User: The target is the epsilon subunit of bacterial F0F1 ATP synthase.

Target sequence: MSHAKAANLHLTFSTPAGSVFDDRVEAVFCKALDGHMALYKGHAPLLSVLSKGLLRLMLPGKDEPVIYETHEGILSVRPHKVKIFSTHAVLFDEDTVTDPHPSTYVW

Starting nanobody, numbered sequentially: QVQLVESGGGLVQPGGSLRLSCVDSRSILGFYFLNWYRQAPGKERELVAALRLSGRTYYADSVKGRFTISRDNAKNTVYLQMRDLKPEDTAVYYCNLFDPLERKPSPWGQGTQVTVSS

Co-folded model of the target and the binder:
């Protein structure tokens, strides 16, 4: 039986070590060559370099995103499908990052 | 380069409400830790609220339960909803983006003035 969910967006995300993610998403936030992108269903076709950065996946029915830190790779976008290959990926742990106190900022 | 524009401030009576907005035409806010700061005359700038990529929030004790930070990804806008305002909330309010990979804060914007007075 098929899920007739043509309105959803599907992401396949892999590294040389294998498949990292292969499921439906509501949105993909990534860094491409020219800057950060937010990808929703219906996005025009695009082939680009994936830049080193954060890959945020907004999942159906979930409040918390899944976040990976990725190396460079390839980003292929179609209206209902995103394909990402990166040379390396790990889950991002935001608790390892501490904001500096505002009194130490330099402008 | 990030250039933040804060808005929504004004004069309000004690107990009133305001919603501050912060936008940047060049950045997608979903890639940053989001912070609201405030600075009262003669005082140091202090962190008021923060929103992490996970959706986790943090608030200063003085505003907890009264202020809510949020993000609208579709409008690429971060908000600070302020309720039950008090004279001690009078300050210039600033938003700030922190890049968690480069560990780098954004430049300060002009801020937006909030004045709570009867």
């Amino acid at each position: 039986m098929s899920h007739a969910k043509a309105a959803n967006l599907h992401l396949t995300f892999s590294t040389p070590a294998g498949s990292v993610f292969d499921d439906r998403v509501e949105a993909v936030f990534c860094k491409a060559l020219d800057g950060h992108m937010a990808l929703y269903k219906g996005h025009a076709p695009l082939l680009s370099v994936l830049s080193k950065g954060l890959l945020r996946l907004m999942l159906p029915g979930k409040d918390e995103p899944v976040i990976y830190e990725t190396h460079e790779g390839i980003l292929s976008v179609r209206p209902h499908k995103v394909k990402i290959f990166s040379t390396h990926a790990v889950l991002f742990d935001e608790d390892t990052v501490t904001d500096p106190h505002p009194s130490t900022y330099v402008w | 380069q990030v250039q933040l524009v804060e808005s929504g401030g004004g004069l309000v009576q004690p107990g009133g409400s305001l919603r501050l907005s912060c936008v940047d035409s060049r950045s997608i806010l979903g890639f940053y830790f989001l912070n609201w700061y405030r600075q009262a005359p003669g005082k140091e700038r202090e962190l008021v609220a923060a929103l992490r990529l996970s959706g986790r929030t943090y608030y200063a004790d003085s505003v907890k339960g009264r202020f809510t930070i949020s993000r609208d990804n579709a409008k690429n806008t971060v908000y600070l909803q302020m309720r039950d305002l008090k004279p001690e909330d009078t300050a210039v309010y600033y938003c700030n983006l922190f890049d968690p990979l480069e560990r780098k804060p954004s430049p300060w914007g002009q801020g937006t003035q909030v004045t709570v007075s009867s």

Expert: Every structure and outcome here is a computed prediction, with no laboratory measurement behind it.

User: What does N to D at position 35, in CDR1, do?

Expert: Predicted binding is about the same, so the starting design remains the reference. N35 hydrogen-bonds to target D99, whereas the aspartate only grazes target P100 and P102. New packing elsewhere, including binder F33 against target P100, may offset the lost bond.

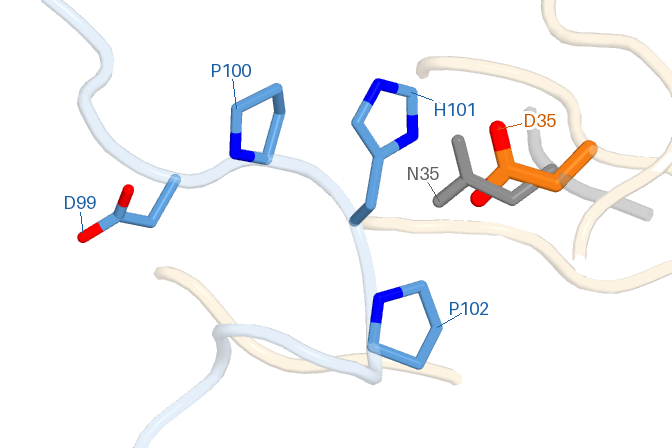
N to D at position 35 near target D99 to P102, with the old side chain gray, the new one orange and target residues blue. These views use one predicted model apiece and draw its polar contacts as dashes; the text goes by what most predictions agree on, which may be fewer bonds.

User: And P to I at position 107, in CDR3?

Expert: It is computed to be neutral and is not kept. Neither residue makes a lasting contact with the target.

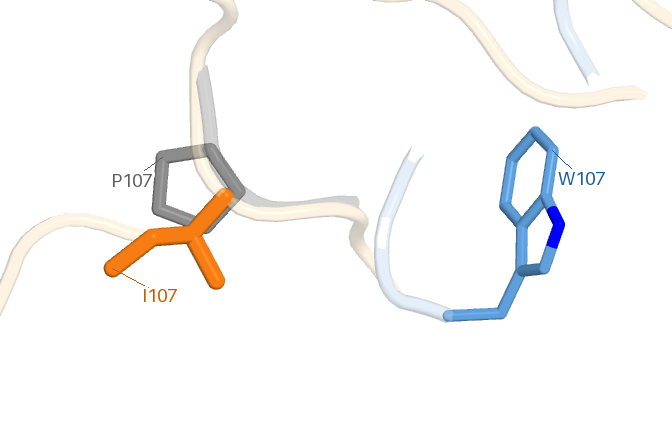
P to I at position 107, with target W107.

User: How about L to F at position 101, in CDR3?

Expert: This candidate is predicted to bind better and becomes the reference. The leucine lies against target G53, L54 and E69, and the phenylalanine keeps these while reaching K52. Glycine has no side chain, so it plausibly leaves room for a broad ring to lie against the strand.

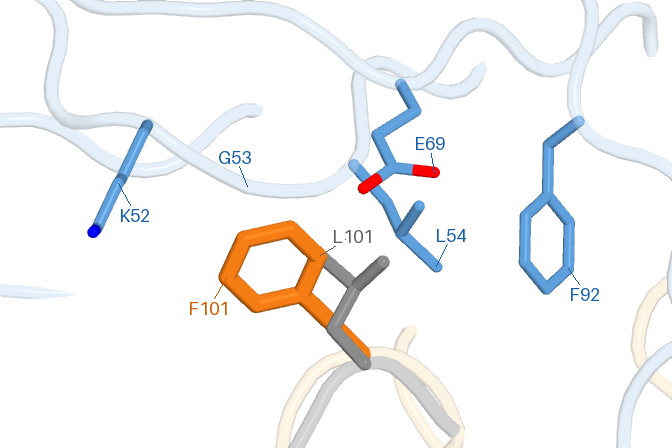
L to F at position 101, with target K52, G53, L54 and E69.

User: What about N to S at position 96 with S to D at position 106, both in CDR3?

Expert: Predicted binding is essentially unchanged, and the reference stands. N96 only brushes target Y105 and W107, and S106 brushes W107. Their replacements make no stable contact, but there is little to lose.

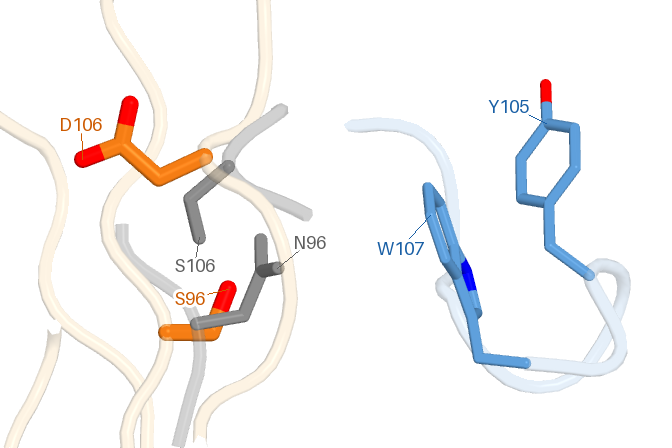
N to S at position 96 and S to D at position 106, with target Y105 and W107.

User: What comes of F to Y at position 31, in CDR1, with F to Q at position 101?

Expert: The result is a poorer predicted binder, so both are dropped. Y31 keeps target F29 and H36, loses C30 and hydrogen-bonds to the M37 backbone. Q101 still touches target G53 and bonds to the K52 backbone, but gives up L54 and E69. The new hydrogen bonds apparently fail to repay the lost packing, though either mutation could be responsible.

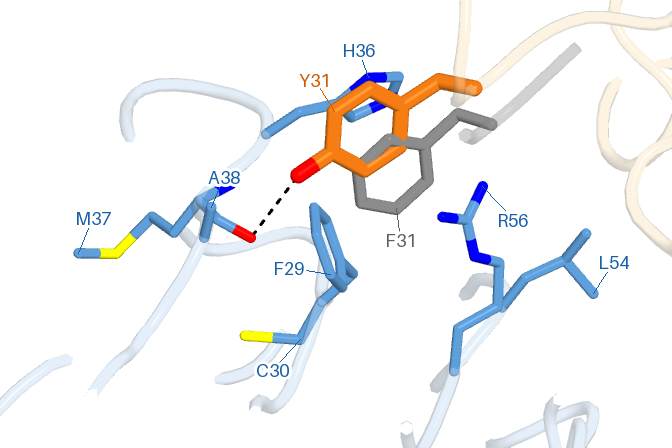
F to Y at position 31, with target residues including F29, C30, H36 and M37.

User: And G to D at position 30, in CDR1?

Expert: The mutation is computed to be favorable and joins the reference. The glycine hardly meets target R56. The aspartate packs against target F29 and R56, and holds R56 through a backbone hydrogen bond and a salt bridge. Placing a negative charge beside that arginine probably explains the gain.

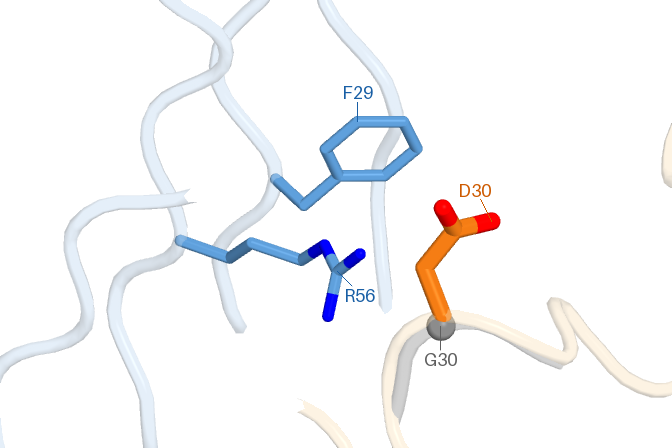
G to D at position 30, with target F29 and R56.

User: What happens with I to D at position 28, in CDR1, and F to I at position 98, in CDR3?

Expert: The pair is predicted to bind better, and both carry forward. I28 rests on target F29, H36 and M37, while D28 merely skims H36. I98 keeps the phenylalanine's contact with target P100 but loses V97.

Other contacts rearrange: binder F31 picks up target M37, binder P100 meets target L54, and binder R56 forms a salt bridge with target E64, while binder D30 and L53 lose some contacts. The gain may come from this resettling, and neither mutation can be credited alone.

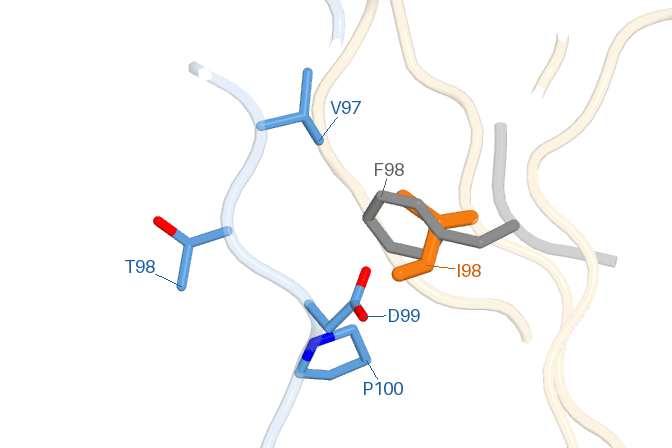
F to I at position 98, with target V97 to P100.

User: What about S to R at position 54, in CDR2?

Expert: It is predicted to bind far worse and is discarded. S54 hydrogen-bonds to target E94 through both backbone and side chain. The arginine retains the backbone bond and reaches target E64 and P65, but loses the side-chain bond to E94. It also takes over the E64 salt bridge from binder R56. A small hydrogen-bonding residue seems to fit here better than a long charged one.

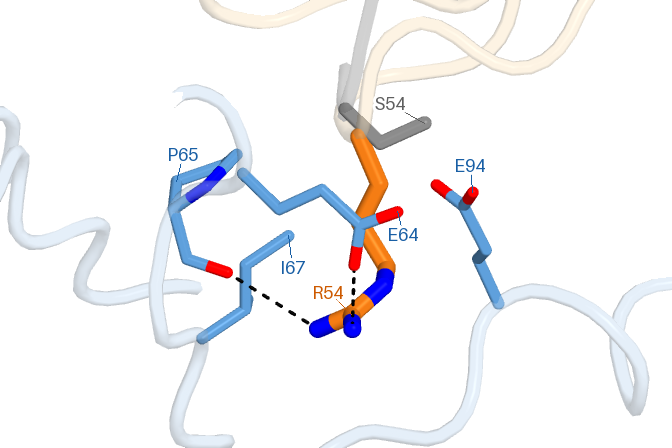
S to R at position 54, with target E64, P65, I67 and E94.

User: And F to Y at position 31 with P to V at position 100, in CDR3?

Expert: Together they are computed to be strongly unfavorable, and neither is kept. Y31 hydrogen-bonds to target H36 but leaves F29 and M37 for G53 and L54. V100 sits on target F92 instead of the proline's partner, L54, and binder Y32 loses target H36. Both candidates with Y31 fare poorly, but each has a second mutation, so the tyrosine's role is uncertain.

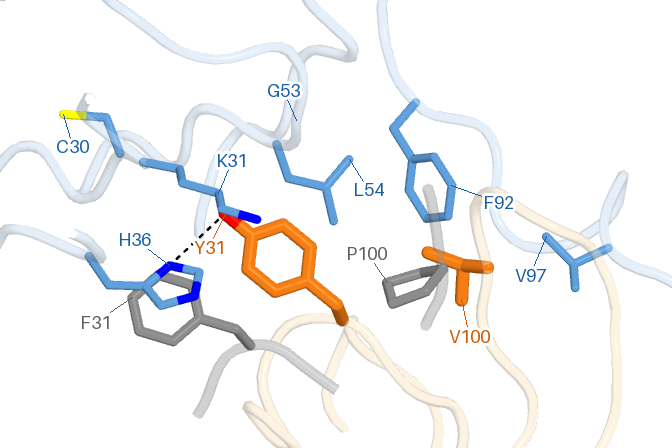
F to Y at position 31 and P to V at position 100, with target residues including H36, G53, L54 and F92.

User: How does R to Y at position 52, in CDR2, fare with P to I at position 100?

Expert: This is a much poorer predicted binder, leaving the reference as it is. In the reference, binder R52 leans on target E94 and binder P100 on target L54. The candidate cannot be placed reliably on the target, so there are no new contacts to interpret.

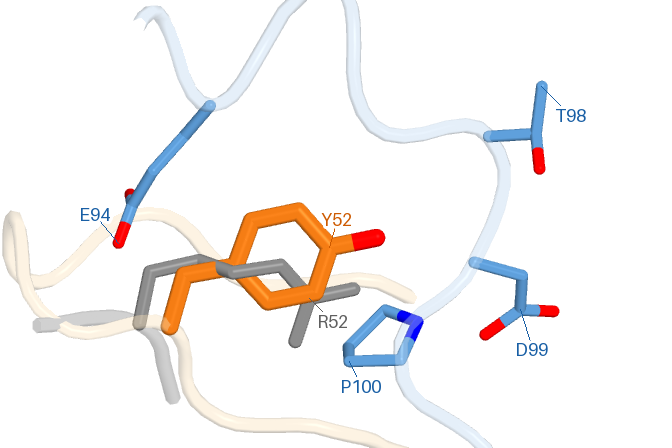
R to Y at position 52, with target E94, T98, D99 and P100.

User: What about Y to I at position 58, in CDR2, with F to R at position 101?

Expert: Predicted binding is far worse, and both are left out. Position 58 has no persistent target contact either way. R101 stays on target G53 and L54 but loses K52, and binder F31, Y32 and P100 also lose packing. Losing the ring at 101 is the likelier cause, though this pair cannot establish it.

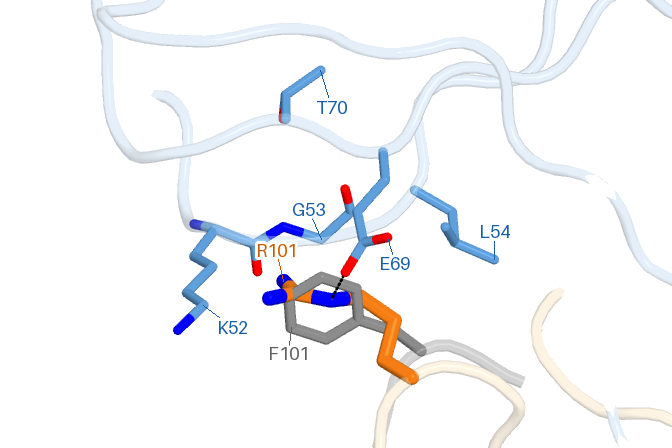
F to R at position 101, with target K52, G53, L54, E69 and T70.

User: And P to Q at position 100?

Expert: On its own, this mutation is computed to be highly unfavorable, so the proline stays. It packs against target L54, whereas the glutamine only grazes target L54 and R56. The binder shifts, with its F101 losing target K52 and its F33 losing target E94. Proline's rigid backbone may hold CDR3 in shape, which would also fit the poor results of the candidates with valine and isoleucine here.

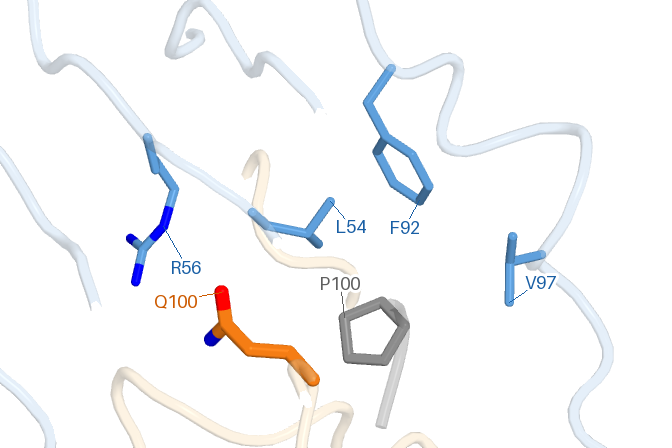
P to Q at position 100, with target L54, R56, F92 and V97.

User: What follows from D to G at position 30 with R to K at position 103, in CDR3?

Expert: The candidate is predicted to bind much worse and is set aside. G30 keeps the backbone bond to target R56 but loses F29. R103 forms a salt bridge with target E69, hydrogen-bonds to T96 and touches V97, and the lysine keeps only V97. Lysine preserves the charge but lacks arginine's broad hydrogen-bonding head. Since reverting position 30 undoes an earlier gain, both mutations may contribute.

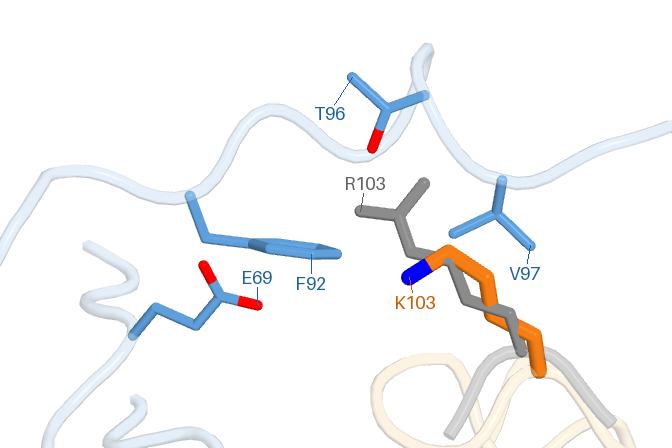
R to K at position 103, with target E69, F92, T96 and V97.

User: How about L to V at position 53, in CDR2?

Expert: That makes a poorer predicted binder, and the leucine remains. L53 packs against target I67, and its backbone hydrogen-bonds to target E94. The valine only brushes these and their surroundings, suggesting that it is too short to fill the site.

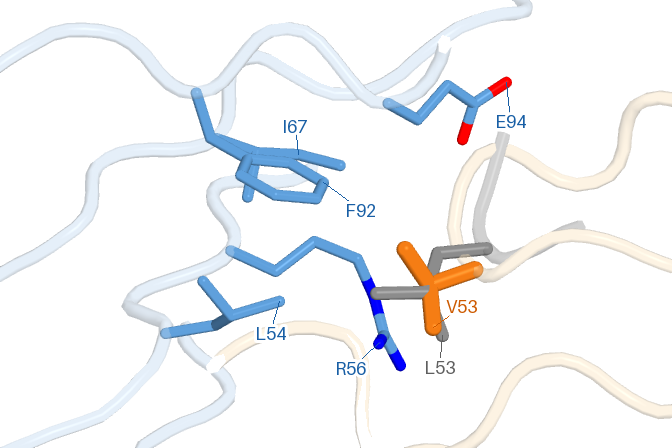
L to V at position 53, with target residues including I67, F92 and E94.

User: And L to N at position 34, in CDR1, with K to E at position 104, in CDR3?

Expert: This candidate is a better predicted binder and becomes the reference. Position 34 has no steady hold on the target before or after, and E104 only skims target P100, where the lysine has no lasting contact.

The new contacts are in the framework. Binder Y37 hydrogen-bonds to target H101 and packs on T104, and binder R45 pairs backbone to backbone with target Y105, although binder R103 loses a bond to target T96. Engaging the target's C-terminal tail may explain the gain, but the contacts do not show how either mutation promotes it.

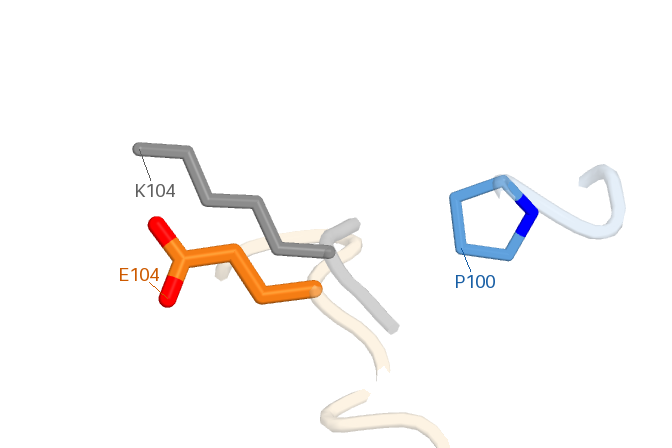
K to E at position 104, with target P100.

User: What about Y to R at position 32, in CDR1, with F to D at position 101?

Expert: It is predicted to bind far worse, so the reference holds. Y32 rests on target H36, which the arginine abandons. D101 keeps target G53 and L54 but loses K52 and E69, and the new framework contacts with the tail disappear. Trading aromatic rings for charges probably costs packing, though the two effects cannot be separated.

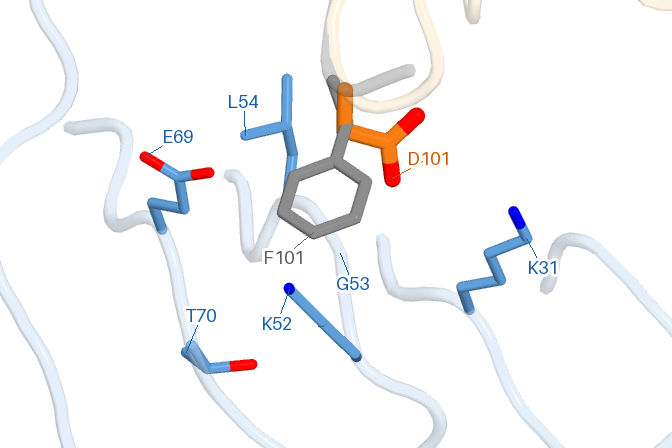
F to D at position 101, with target residues including K52, G53, L54 and E69.

User: Which design is best overall?

Expert: The current reference is, and it is predicted to bind far better than the start, with a confidently modelled interface. It carries I to D at position 28, G to D at position 30, L to N at position 34, F to I at position 98, L to F at position 101 and K to E at position 104.

Final sequence: QVQLVESGGGLVQPGGSLRLSCVDSRSDLDFYFNNWYRQAPGKERELVAALRLSGRTYYADSVKGRFTISRDNAKNTVYLQMRDLKPEDTAVYYCNLIDPFEREPSPWGQGTQVTVSS

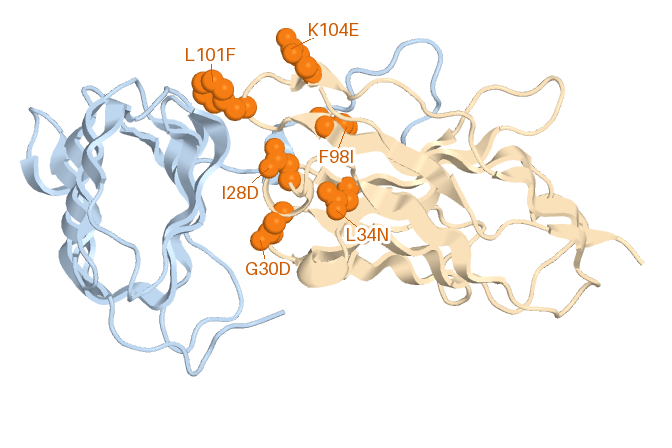
The final complex, with the target pale blue, the binder pale orange and the side chains that differ from the start as orange spheres.

User: What does this target want from a binder?

Expert: Single mutations give the clearest evidence. The predictions favor an aspartate at binder position 30 beside target R56, a leucine at 53 against target I67, a serine at 54 bonding to target E94, a proline at 100 against target L54, and a phenylalanine at 101 across target K52, G53, L54 and E69.

With less certainty, they favor keeping binder F31 and Y32 around target H36, binder R52 by target E94, and binder R103 by target V97. In the final model, framework residues Y37 and E44 to L47 also hold the target's tail. The mutations tried at binder positions 35, 96, 106 and 107 make little difference.

The predictions disfavor shortening position 53, putting a long charged residue at 54 and replacing the proline at 100. Polar or charged residues at 101 also fare poorly, though each comes paired with another mutation.